Mutations in a minibinder against ammodytoxin C

Our target was ammodytoxin C, a basic phospholipase A2 from Vipera ammodytes ammodytes.

Its sequence: SLLEFGMMILGETGKNPLTSYSFYGCYCGVGGKGTPKDATDRCCFVHDCCYGNLPDCSPKTDRYKYHRENGAIVCGKGTSCENRICECDRAAAICFRKNLKTYNYIYRNYPDILCKEESEKC

The starting minibinder: SELRKFLRLLVEALLILSADISEREKNRRAGELRRHAAALSPEFAGIFERILREAAKEYGVRIN

Predicted structure:
């Protein structure tokens, strides 16, 4: 769920997930459109695609278990949906951490009207 | 933490919006969640409102 994903992002990046990633670029946060602005936004594009592979799951509300082993995210065992959701979220959190060096503050509250290009296909 | 409490309010909002209940009841419960988010901070209230509005649009729910 958003609870686990938000806490996962905080643990991975040290950034507040709400202010740093809820409205970033064209794909981070509420569903996206257009061309991803940068590597961080592309993390969100891939994450949106990952959830798209799970049409019979409820990624935003279905809770899953995970823990950390020496800082690394380890998804616990749950339902098939919960396991797959956790792996989507894990990949995105790692992707955010990898791309912190190019995180651009100017995209933090990017207006969706500027995301008017044809959406990139998964 | 207050972040964890806020993230739980967001999940509750999404559960309410997707629930098989009347639009009037969705609005009543969303109002309760707005007050809880505001009790955490003005910043959380603003973020909650923006996310609530976008989610309501996605679910086809008219929020007051």
């Amino acid at each position: 769920s958003l609870l686990e994903f938000g806490m996962m992002i905080l643990g991975e990046t040290g950034k507040n997930p709400l202010t740093s990633y809820s409205f970033y670029g064209c794909y981070c946060g509420v569903g996206g459109k257009g061309t991803p602005k940068d590597a961080t936004d592309r993390c969100c594009f891939v994450h949106d695609c990952c959830y798209g592979n799970l049409p019979d799951c409820s990624p935003k509300t279905d809770r899953y278990k995970y823990h950390r082993e020496n800082g690394a995210i380890v998804c616990g065992k749950g339902t098939s949906c919960e396991n797959r959701i956790c792996e989507c979220d894990r990949a995105a959190a790692i992707c955010f951490r990898k791309n912190l060096k190019t995180y651009n503050y100017i995209y933090r509250n990017y207006p969706d009207i500027l995301c008017k290009e044809e959406s990139e296909k998964c | 933490s207050e972040l964890r409490k806020f993230l739980r309010l967001l999940v509750e909002a999404l559960l309410i919006l997707s629930a098989d209940i009347s639009e009037r009841e969705k609005n009543r419960r969303a109002g309760e969640l707005r007050r809880h988010a505001a009790a955490l901070s003005p910043e959380f209230a603003g973020i909650f409102e923006r996310i609530l509005r976008e989610a309501a649009k996605e679910y086809g729910v008219r929020i007051n």

Nothing was measured in a lab, so every structure and every outcome here is a computed prediction.

The first mutant carried L15K. According to the model, binding stayed about level with the template, meaning the best design so far, which here was the starting one. L15, on the binder's first helix, rested against target T61. Lysine kept that contact, presumably through the carbon stretch of its side chain, although it brought a positive charge near target R63.

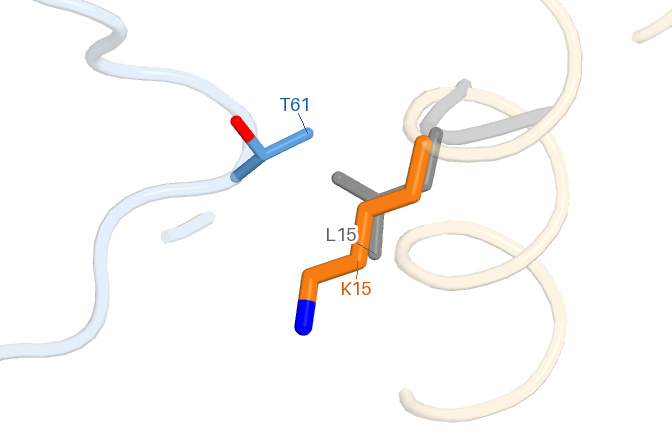
L15K beside target T61, with the old side chain gray, the new one orange and target residues blue. Dashes in these pictures mark polar contacts in a single prediction; the discussion ignores those that don't recur across predictions.

Next came V11T/R50V, and affinity was expected to fall sharply. In the template, V11 on the first helix touched target L2 and T61, while R50 on the third helix lay against target F23. The mutant could not be placed reliably on the target. A hydroxyl beside a greasy contact might have hurt, as might a shorter reach toward the aromatic ring, but the two effects could not be separated.

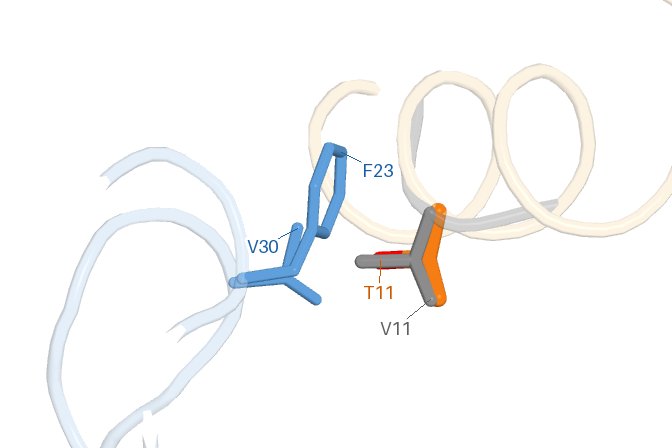
V11T, with the old binder overlaid on the new pose and target F23 and V30 drawn.

After L15R, predicted affinity held roughly steady. Arginine preserved the leucine's contact with target T61 and added a hydrogen bond to that residue's backbone. Meanwhile, binder L14 let go of T61 and binder L3 lost target L10, so the new bond may simply have been offset elsewhere.

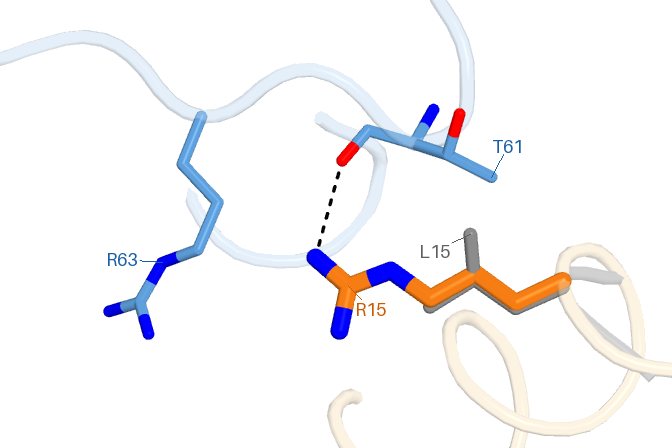
L15R with target T61 and R63.

With R8W/L14T in place, the target was predicted to be engaged far less well than by the template. Both positions lay on the first helix, where R8 had sat near the like charge of target R63, and L14 had touched target L2, K60 and T61. No dependable pose emerged, so we cannot say what either the bulky tryptophan or the small threonine did.

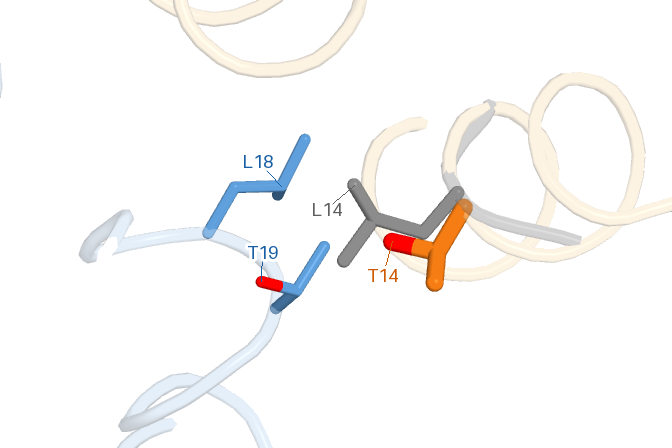
L14T, with the old binder overlaid on the new pose and target L18 and T19 drawn.

Introduced together, L15S/R50F were a large setback for modelled binding. L15 had covered target T61, and R50 had leaned on target F23. Serine offers little surface for packing, and phenylalanine, though a plausible partner for another ring, lacks arginine's flexibility and charge. Either could have mattered, but the mutant's placement was too uncertain to tell.

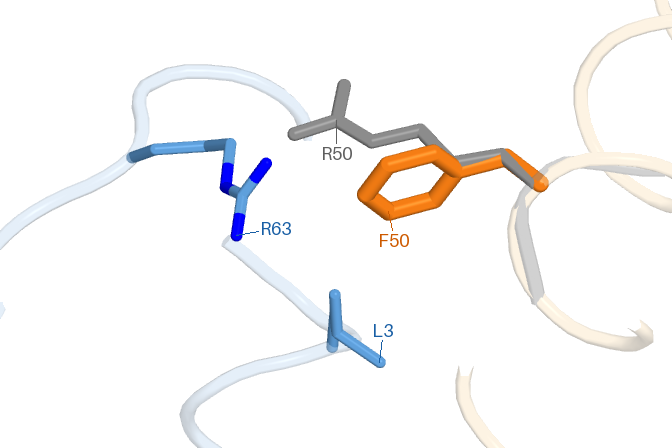
R50F, with the old binder overlaid on the new pose and target L3 and R63 drawn.

For R4V/I51M, the computed verdict was probably detrimental. Valine on the first helix still touched target M7, and methionine on the third still touched target F23, just as their predecessors had. Binder L10 picked up target L2, while V11 lost target T61. Those small shifts gave no clear explanation.

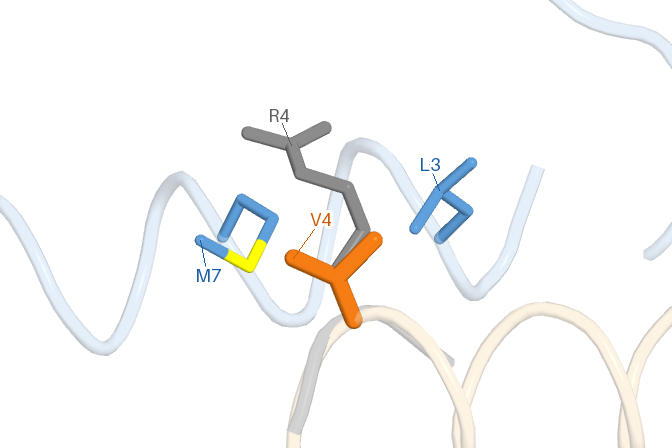
R4V with target L3 and M7.

Then came L7Y, after which modelled binding hardly moved. L7, on the first helix, had nestled against target L3, G6 and M7. The larger tyrosine kept those partners and also reached target L2, P17 and L18. However, binder V11 lost target L2 and T61, and binder L3 lost target L10. The ring seemed to gain its contacts at its neighbours' expense.

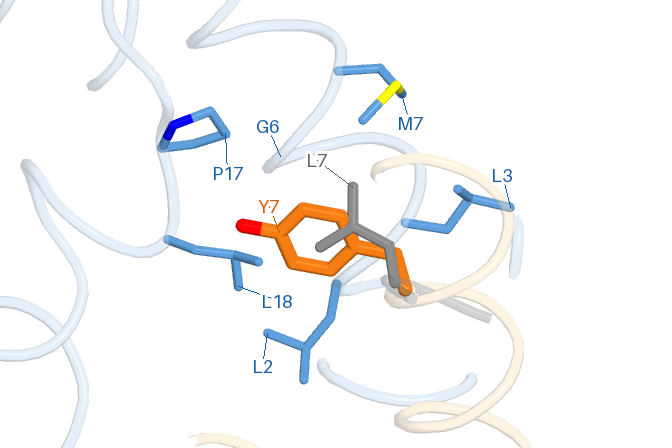
L7Y among target L2, L3, G6, M7, P17 and L18.

In the case of R8E, affinity was expected to increase greatly, and this mutant became the template. Arginine had held a positive charge close to target R63. Glutamate removed that pairing and settled against target L3, while binder R4 shifted from target M7 to target L3. Notice that no salt bridge to R63 appeared. Relief of repulsion, together with a better local fit, was the likely explanation.

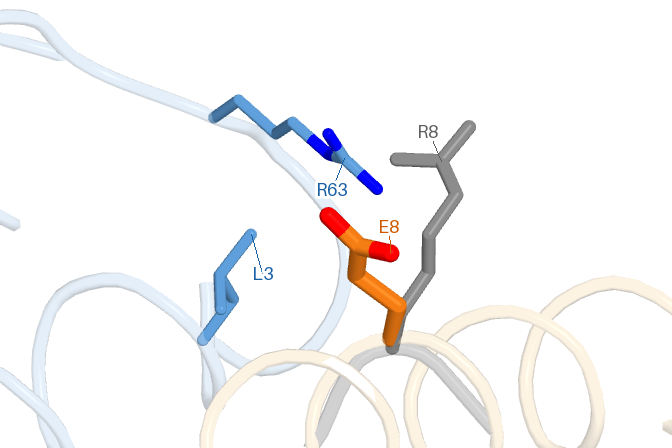
R8E with target L3 and R63.

As a result of R4P/L40F, made on that new template, predicted affinity decreased. Proline touched target M7 where arginine had touched target L3, and position 40, on the second helix, had no lasting target contact before or after. Binder E8 gained a salt bridge to target R63, L7 reached target L18, and E43 reached target T19. These contacts did not explain the decline, and neither mutation could be singled out.

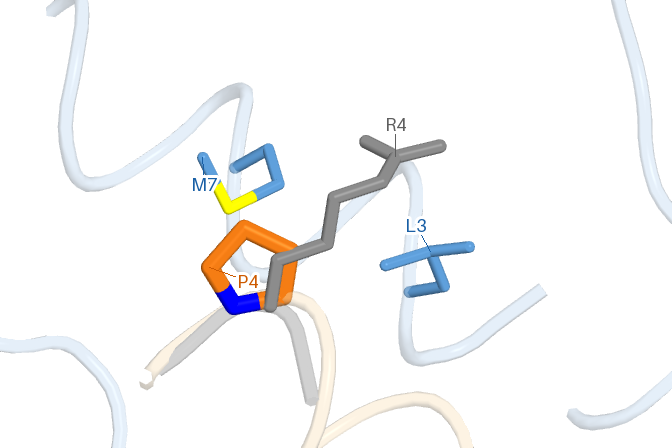
R4P with target L3 and M7.

With L15E in place, the model had the binder engaging the target far worse than the template did. Leucine had lain against target T61, whereas the glutamate mutant had no trustworthy pose. Recall that lysine and arginine were tolerated here, albeit on the earlier template. The position may therefore have needed a good length of hydrocarbon, or been unable to accommodate a negative charge, even against a basic target.

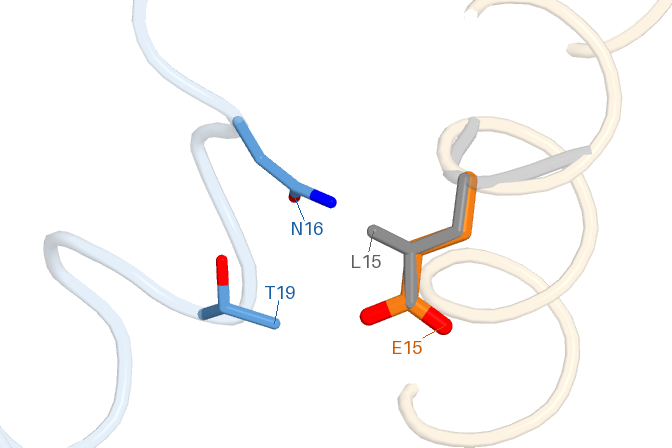
L15E, with the old binder overlaid on the new pose and target N16 and T19 drawn.

Brought into the template, L7M/E8D dealt predicted binding a heavy blow. The new methionine kept target L3 but traded target G6 and M7 for L2 and L18. Aspartate formed a salt bridge with target R63 and gave up the glutamate's contact with target L3. Binder R4 also lost target L3, and V11 and L14 both lost target L2. Whichever mutation was responsible, the salt bridge apparently could not repay the disturbed packing.

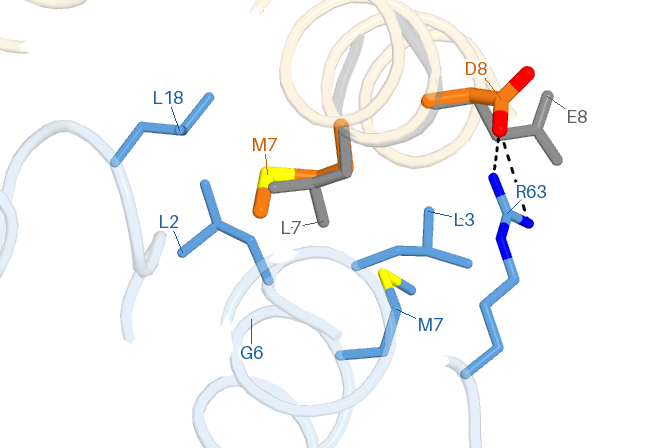
L7M/E8D among target L2, L3, G6, M7, L18 and R63.

The next mutant was K5A/L14K, and the model judged it strongly detrimental. K5, on the first helix, had made no consistent contact with the target, while L14 had sat against target L2, K60 and T61. A lysine between a leucine and another lysine was the natural suspect, but with paired mutations and no reliable pose, that remained an inference.

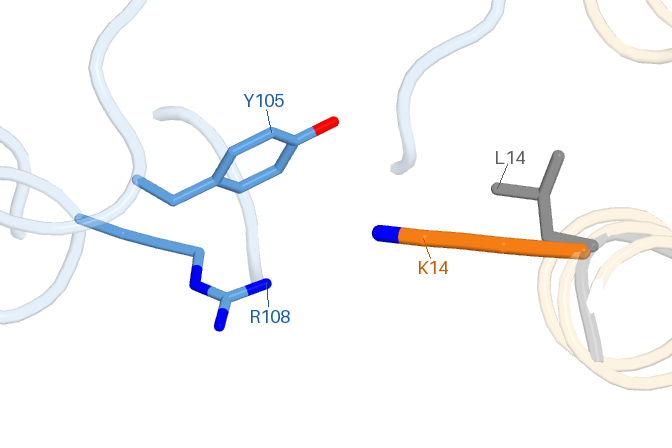
L14K, with the old binder overlaid on the new pose and target Y105 and R108 drawn.

Following E8W, binding moved steeply downward in the model. Tryptophan touched target L3, as glutamate had, and also lay against target R63. Around it, binder R4 left target L3 and ended up near the like charge of R63, binder L3 lost target M7, and V11 lost target L2. New contacts from binder L7 and L10 did not compensate. Added bulk and the missing negative charge may both have contributed.

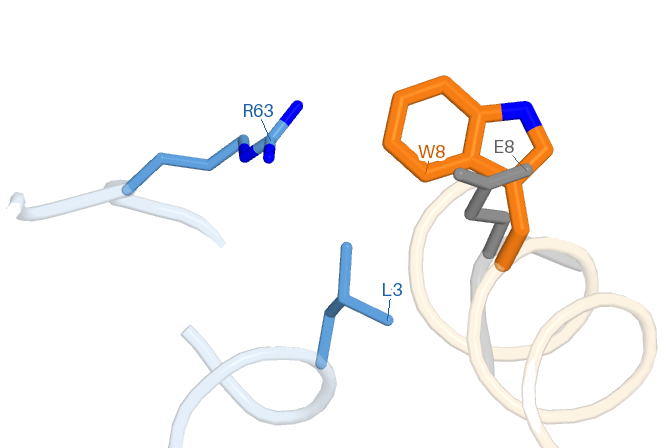
E8W with target L3 and R63.

Given L14Q, affinity was expected to stay about where it was. Glutamine kept the leucine's contacts with target K60 and T61 but lost target L2, and binder V11 slipped away from both L2 and T61. An uncharged polar side chain of this length thus seemed acceptable beside the target's loop. The template remained the R8E mutant.

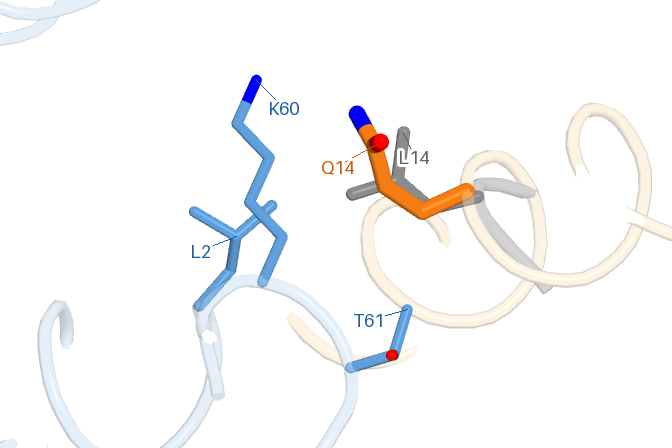
L14Q with target L2, K60 and T61.

As a consequence of R50F/E58I, computed affinity dropped a long way. On the third helix, R50 had rested on target F23, and E58 had formed a salt bridge with target K60, which isoleucine cannot do. The model found no convincing placement for the mutant. Both mutants containing R50F had now fared badly, but each carried another mutation that could account for it.

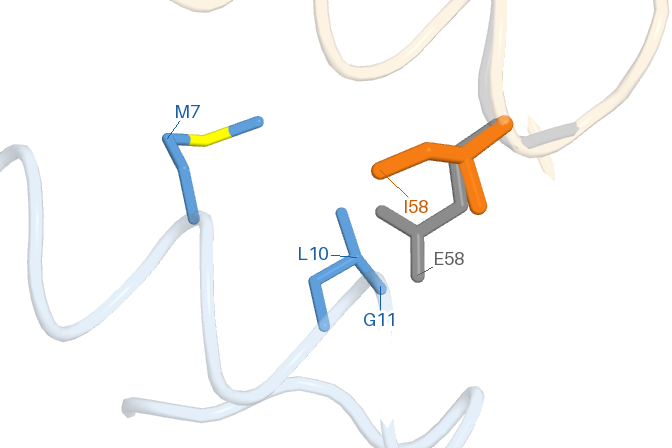
E58I, with the old binder overlaid on the new pose and target M7, L10 and G11 drawn.

With L10I/L14F in place, the target was predicted to be engaged better than by the template, and both mutations were carried forward. Binder position 10, on the first helix, stayed marginal, grazing target L18 before and target L2 afterward. Phenylalanine at 14 kept target L2 and K60 but lost T61. Its broad ring may have fitted well against the leucine and the lysine's carbon chain, although neither mutation was tested alone.

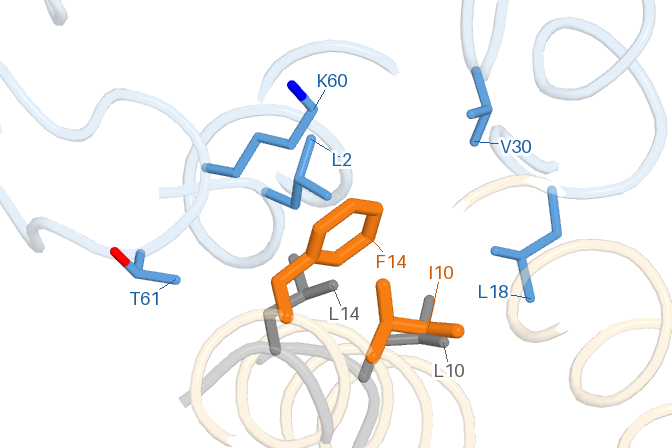
L10I/L14F with target L2, L18, V30, K60 and T61.

Added to that design, R4P/E54K improved predicted binding and gave a new template. Proline, near the start of the first helix where it is most easily tolerated, again exchanged target L3 for M7. On the third helix, E54 had touched only target V30. Lysine kept that contact, reached target F23 and formed a salt bridge with target D112. That made E54K an appealing explanation, especially as R4P had earlier appeared in a losing pair, but no mutant isolated it.

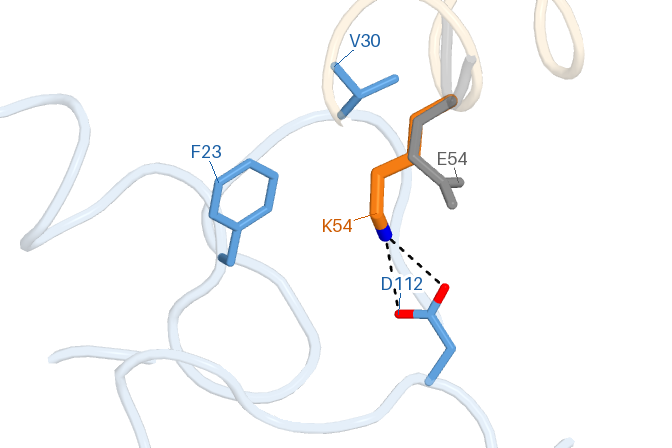
E54K with target F23, V30 and D112.

The best design overall therefore carried R4P/R8E/L10I/L14F/E54K. It ranked far above the start in predicted binding, and its interface was modelled with confidence.

Its sequence: SELPKFLELIVEAFLILSADISEREKNRRAGELRRHAAALSPEFAGIFERILRKAAKEYGVRIN

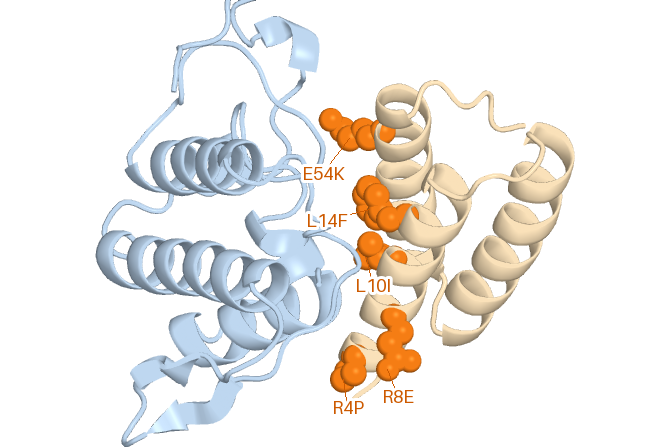
The whole final complex, with the target pale blue, the binder pale orange and side chains that differ from the start as orange spheres.

So what did this target want? The predictions favored a largely hydrophobic face built from the first and third helices. On the first, binder L3, P4, F6, L7 and V11 covered the target's L2, L3, G6, M7, P17 and L18, while F14 and L15 reached the target loop at K60 and T61. On the third, F44 and I47 met target L18, and I47, R50, I51 and K54 gathered around target F23, with R50 also hydrogen bonding to target N109.

Around that face, the predictions favored charges suited to their local neighbours. The clearest case was glutamate at binder position 8, against target L3, in place of an arginine near target R63. The best design also paired K54 with target D112 and E58 with target K60. Binder position 14 accepted sizeable uncharged side chains, and position 15 accepted leucine, lysine or arginine.

The predictions argued against arginine or tryptophan at binder position 8 and glutamate at 15. Less certainly, because the evidence came from pairs, they discouraged L7M/E8D, threonine at 11, threonine or lysine at 14, serine at 15, and replacing R50 or E58. An extra hydrogen bond or salt bridge did not by itself ensure better predicted binding, particularly when hydrophobic packing was lost nearby.